Editing a minibinder against antibiotic biosynthesis monooxygenase

Target, antibiotic biosynthesis monooxygenase from Pseudomonadota: MTIGVVAKLKIKAGHEKEFETVFGELQAAVRANEPGTKQYDLFRSKTDPQTYVVMEQYADAAALDAHRKMPHMAATGPKLMPLLDGAPVIEASDKIS

Starting binder: HNEEEKAKEEAERFFQMAFYRVEELYRRAKDRGDEKLIKAYREFLKKYRKALKEGDFWEMFLAFFNFKEKMKKLLQ

Predicted starting complex, target first:
Amino acid sequence: MTIGVVAKLKIKAGHEKEFETVFGELQAAVRANEPGTKQYDLFRSKTDPQTYVVMEQYADAAALDAHRKMPHMAATGPKLMPLLDGAPVIEASDKIS
Amino acid sequence: HNEEEKAKEEAERFFQMAFYRVEELYRRAKDRGDEKLIKAYREFLKKYRKALKEGDFWEMFLAFFNFKEKMKKLLQ
Repeated sequence: MTIGVVAKLKIKAGHEKEFETVFGELQAAVRANEPGTKQYDLFRSKTDPQTYVVMEQYADAAALDAHRKMPHMAATGPKLMPLLDGAPVIEASDKIS
Repeated sequence: HNEEEKAKEEAERFFQMAFYRVEELYRRAKDRGDEKLIKAYREFLKKYRKALKEGDFWEMFLAFFNFKEKMKKLLQ
């Protein structure tokens, strides 16, 4: 029922602070407006400072669907895409335990 | 709700401009018979249209990003 999402993003060198600011704005909007989003946290790779991991949890499939449709998701895309150094790797998984 | 509406309008303008750019590349690919680029564009459209029907903004952005990345490889 609970869905976990892990997104791995590589950020263009020198744009890490800008990415963290953009993500922080998105994170605040998610936490304020998405009661079904249980986790939306940013982690930085310990071995590659240009690599970040977003760890997300959704109460169910409906909560994930609602997240995808939020206006703050629409607003963030244009700000985030120029910062990416390559395609994100995203994996969604069912919570087993 | 002015900020919500503004955000949607900004996203719409982004997609309009992004389509304008990729349609120009597709037109050029068709003109020179570049079957790999033509195939890549059609696959992009399929993914984008599915995301649009589902209202999935992130997947809409990813469709364009992934197509742009594939075009970089095909145009080398």

All structures here are computed, and every binding outcome is inferred from their interfaces rather than measured.

Problem. The reference, meaning the best design so far, is initially the starting binder. Its Phe57, on helix 3, rests against target Lys69, Met70, Met73 and Ala74 and makes a backbone hydrogen bond with Arg68. Is mutant F57E likely to gain or lose affinity?

Solution. It is predicted to lose a great deal and has no reliable bound structure. This largely nonpolar patch probably suits a ring better than a charge.

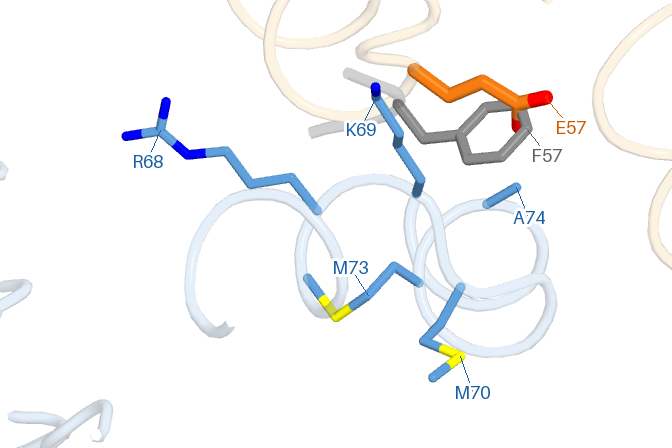
F57E beside target Arg68, Lys69, Met70, Met73 and Ala74, with the old side chain gray, the new one orange and target residues blue. Only one of the repeated predictions is pictured each time, with dashes for its possible hydrogen bonds; only those that persist from model to model count as bonds in the text.

Problem. Binder Trp58 contacts target Met73, Leu80, Met81 and Ile90. Is W58L a gain or a loss?

Solution. A predicted gain, so W58L joins the reference. Leu58 touches target Met73 and Arg68, bonding to the latter's backbone. Binder Glu59 gains a salt bridge to Arg68, and Glu54 a hydrogen bond to target Lys69. Less bulk may let the helix settle better.

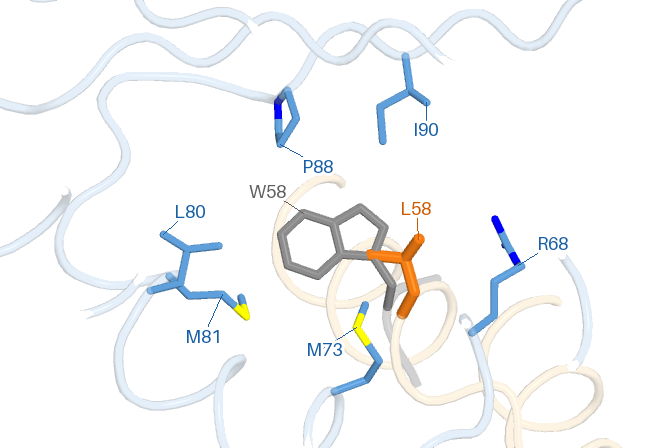
W58L with target Arg68, Met73, Leu80, Met81 and Ile90.

Problem. Binder Glu4, on helix 1, starts out against target Pro71, and Phe57 still covers the Met73 patch. Does E4T+F57S improve complementarity?

Solution. No, predicted binding worsens sharply, with no dependable placement of the binder. Losing the ring again is the likely cause, though Thr4 may contribute.

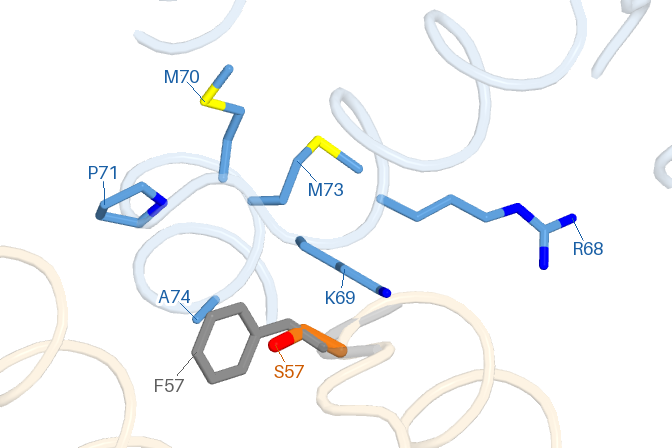
F57S with target Arg68, Lys69, Met70, Met73 and Ala74.

Problem. Binder Ala7 lies against target Pro71 and Ala75. Is A7V worse than the reference?

Solution. Yes, it is predicted to be worse. Val7 touches the same residues, so the contacts offer no explanation; its branched side chain may fit the helix less comfortably.

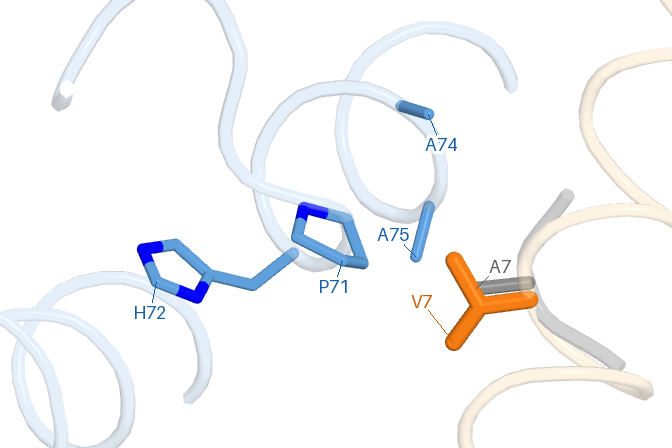
A7V with target Pro71, His72, Ala74 and Ala75.

Problem. Binder Leu58 meets target Arg68 and Met73. What is the effect of L58E?

Solution. Neutral, by prediction, and the reference stays. Glu58 keeps those contacts and adds a salt bridge to Arg68. Other changes may offset this, including the lost bond from binder Glu54 to target Lys69.

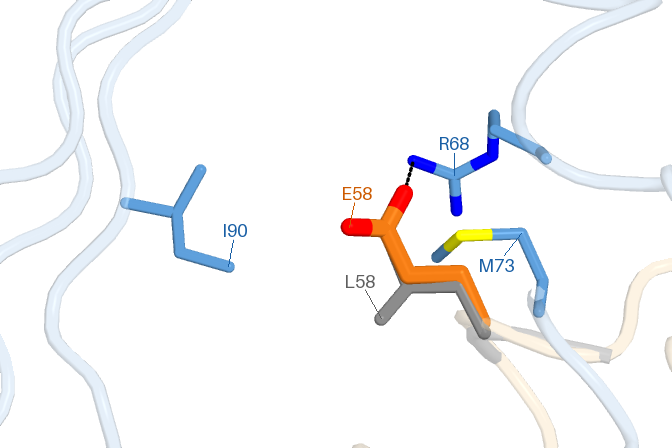
L58E with target Arg68, Met73 and Ile90.

Problem. Binder Ala11 touches target Ala74, and Phe57 lies along target Lys69, Met70, Met73 and Ala74. Where does A11G+F57Y land relative to the reference?

Solution. Above it in predicted binding, and both edits are kept. Tyr57 preserves the ring's contacts, Gly11 only grazes the target, and binder Glu4 gains hydrogen bonds to target Asn33 and His72. Helix 1 may have shifted favorably, but neither edit can be credited alone.

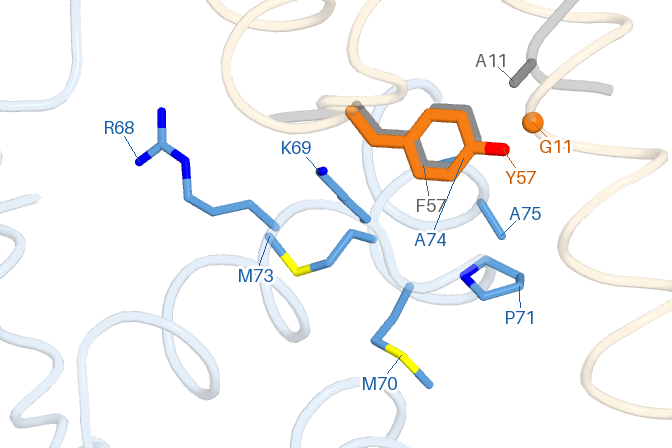
A11G+F57Y with target Lys69, Met70, Met73, Ala74 and Ala75.

Problem. Binder Lys8 leans on target Pro71. Is K8R likely to gain or lose affinity?

Solution. It is predicted to gain, and is carried forward. Arg8 still meets Pro71, and binder Glu4 regains contact there while losing its bond to target Asn33. Arginine's broad tip may cover the proline better, though the contacts hardly settle this.

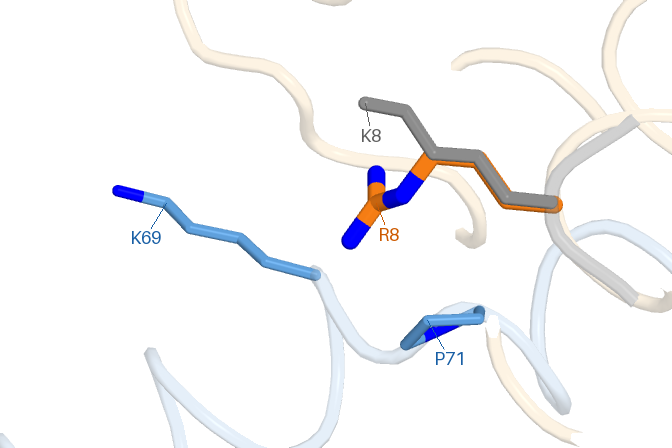
K8R with target Lys69 and Pro71.

Problem. Binder Glu4 touches target Asn33, Pro71 and His72, while Leu58 now meets target Arg68 and Ile90. Is E4S+L58Y a gain or a loss?

Solution. A large predicted loss. Ser4 keeps only Pro71. Tyr58 adds target Met73, but binder Leu62 leaves target Pro88 and binder Phe15 leaves target Ala74. A bulky ring at 58, like the original tryptophan, may hinder seating, although the edits are not separated.

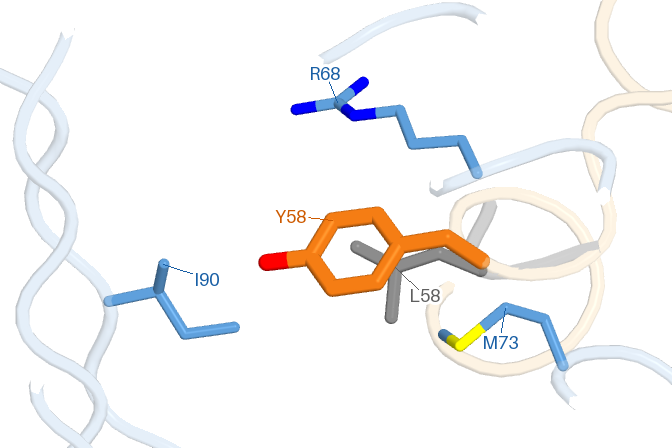
L58Y with target Arg68, Met73 and Ile90.

Problem. Binder Glu35, on helix 2, has no persistent partner on the target. Does E35K improve complementarity?

Solution. No, predicted binding is essentially unchanged, and the edit is dropped. Lys35 also stays clear of the target, which probably makes the charge reversal unimportant.

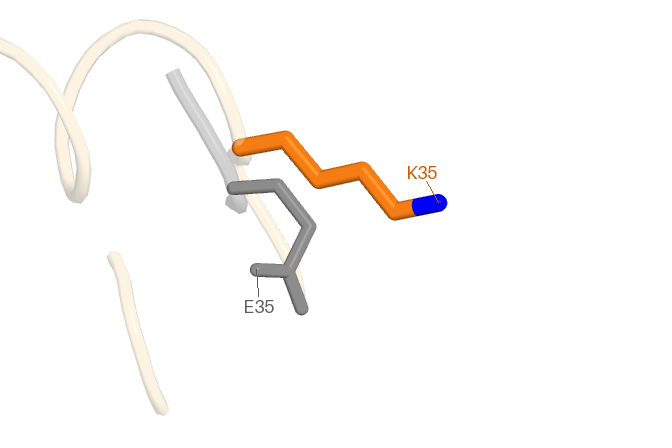
E35K, with no target residue near enough to draw.

Problem. Binder Phe14 rests on target Pro78 and Met81. Is F14G worse than the reference?

Solution. No, it is predicted to be better and becomes the reference. Gly14 just brushes Pro78, but neighboring Phe15 picks up target Gly77 and Pro78, and binder Arg8 bonds to the backbone of target Lys69. Removing one ring seemingly makes room for the next.

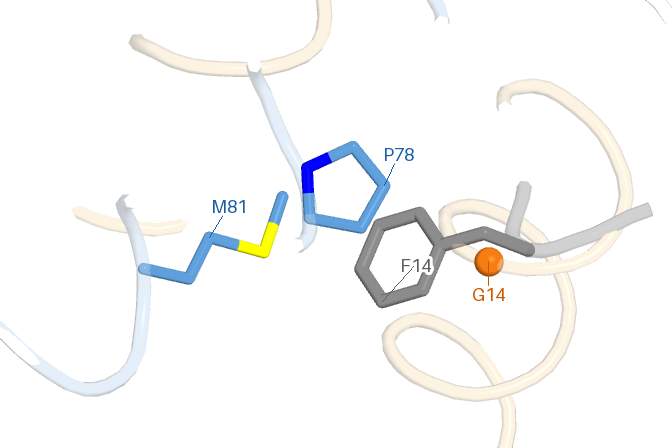
F14G with target Pro78 and Met81.

Problem. Binder Phe65, on helix 3, contacts target Met81, Leu84, Gly86 and Ala87. What is the effect of F65D?

Solution. Negative, and strongly so in the prediction, which yields no trustworthy complex. A short, charged side chain is probably a poor cover for this hydrophobic surface.

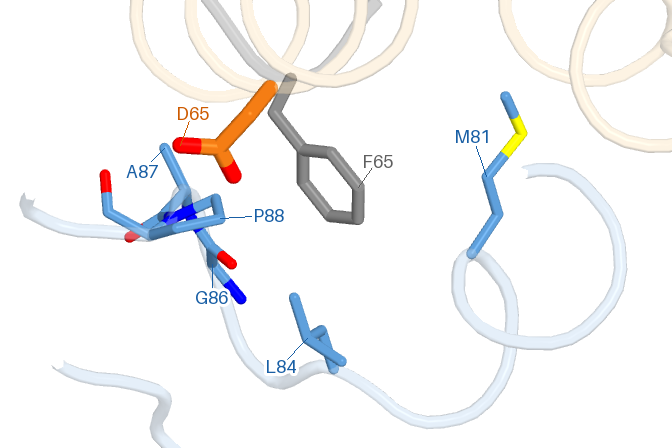
F65D, laid onto the earlier design's pose, with target Met81, Leu84, Gly86, Ala87 and Pro88.

Problem. Binder Glu4 now touches target Pro71, and Glu54, on helix 2, skims target Lys69. Where does E4A+E54Q land?

Solution. On par with the reference in predicted binding, so neither edit is kept. Ala4 and Gln54 make the same contacts as before, suggesting that neither negative charge is essential.

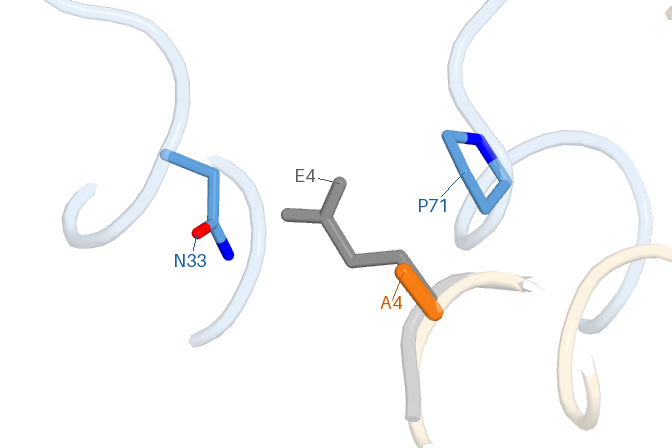
E4A with target Asn33 and Pro71.

Problem. Binder Leu25, on helix 1, makes no lasting target contact, and Phe65 covers the patch around target Met81 and Leu84. Is L25D+F65M likely to gain or lose affinity?

Solution. It is predicted to gain, and both edits enter the reference. Asp25 stays off the interface. Met65 touches target Met81, Leu84, Ala87 and Pro88, while binder Leu58 recovers its backbone bond to target Arg68. A flexible hydrophobic chain may fit better here, but Asp25 could act indirectly.

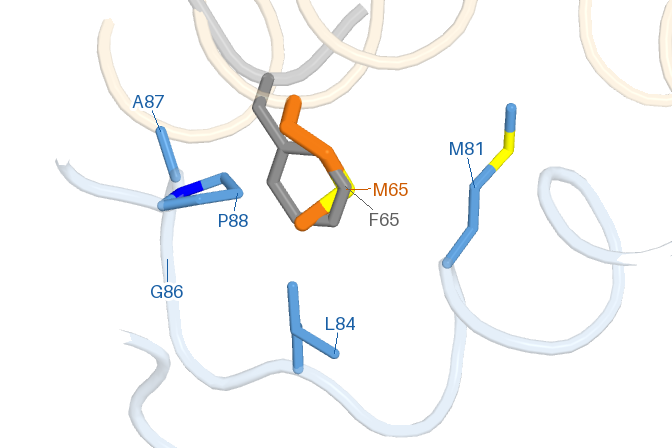
F65M with target Met81, Leu84, Ala87 and Pro88.

Problem. Binder Glu54 grazes target Lys69, and Met65 sits on the Met81 patch. Is E54K+M65R a gain or a loss?

Solution. A predicted loss. Lys54 still only grazes Lys69. Arg65 keeps methionine's partners and bonds to the backbone of target Gly86, but binder Glu4 and Leu58 lose their hydrogen bonds to target His72 and Arg68, respectively. Charge on the nonpolar patch, repulsion from Lys69, or both may be responsible.

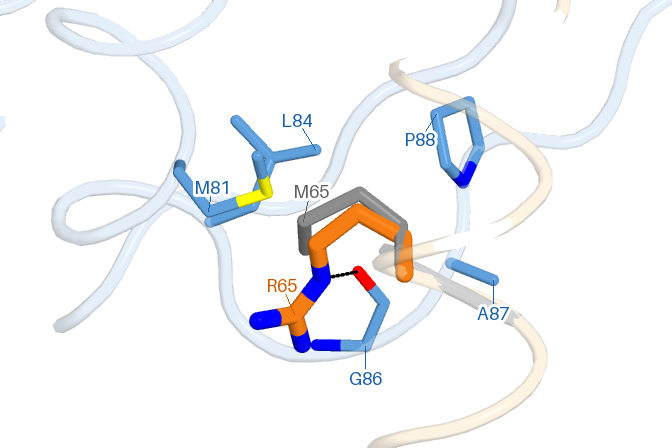
M65R with target Met81, Leu84, Gly86, Ala87 and Pro88.

Problem. Binder Glu4 hydrogen bonds to target Asn33 and His72 and touches Pro71, while Leu75, on helix 3, has no regular target partner. Does E4L+L75N improve complementarity?

Solution. No, predicted binding holds about level, and the reference stands. Leu4 retains only Pro71, and Asn75 stays clear. A new salt bridge from binder Lys72 to target Asp85 might offset the lost bonds.

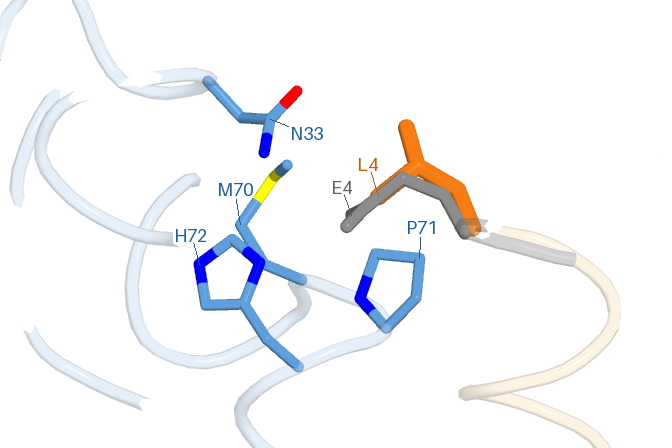
E4L with target Asn33, Met70, Pro71 and His72.

Problem. Binder Glu4 has those same partners, and Glu69, on helix 3, brushes target Gly86 and Ala87. Is E4L+E69A worse than the reference?

Solution. No, they are predicted to be comparable, and neither edit is kept. Leu4 again touches only Pro71, and Ala69 skims Ala87. The hydrogen bonds of Glu4 appear dispensable.

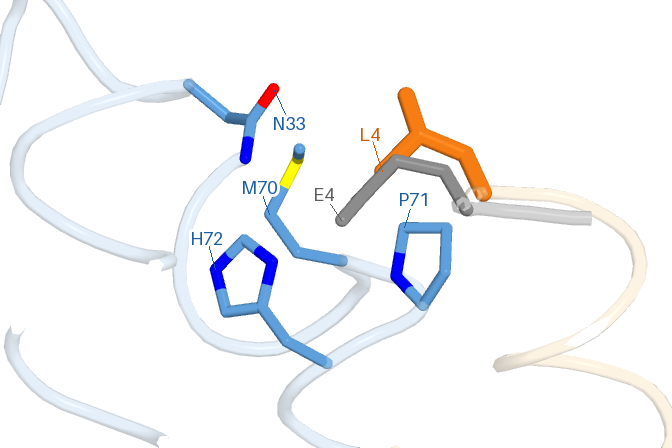
E4L with target Asn33, Met70, Pro71 and His72.

The best design overall carries K8R+A11G+F14G+L25D+W58L+F57Y+F65M and is predicted to bind far better than the starting binder.

Final binder: HNEEEKAREEGERGFQMAFYRVEEDYRRAKDRGDEKLIKAYREFLKKYRKALKEGDYLEMFLAFMNFKEKMKKLLQ

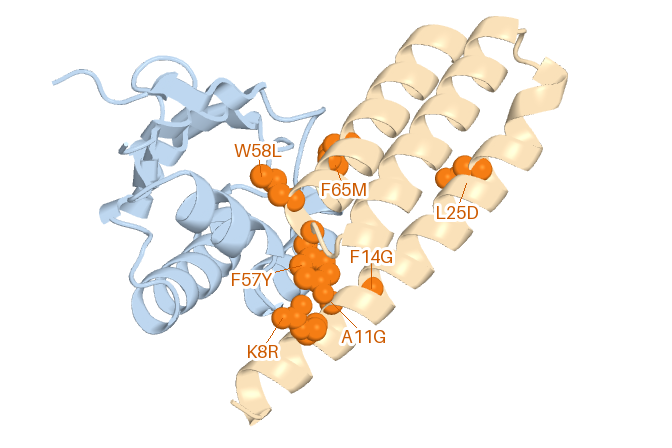
The final complex, with the target pale blue, the binder pale orange and side chains that differ from the start as orange spheres.

The predictions favor a mostly hydrophobic face on binder helix 3. Position 57 wants an aromatic ring against target Met70, Met73 and Ala74, and position 65 a nonpolar side chain, such as methionine, against Met81 and Leu84. Position 58 prefers the moderate size of leucine or glutamate. Binder Phe61, Leu62 and Phe64 extend this face, while Asp56 and Glu59 form salt bridges with target Arg68, though none of these five was varied.

On helix 1, the predictions favor alanine at 7 and arginine at 8 against target Pro71, and glycine at 14, leaving Phe15 to cover Gly77 and Pro78. Position 4 appears tolerant. They disfavor glutamate or serine at 57, charge at 65, valine at 7 and probably large rings at 58.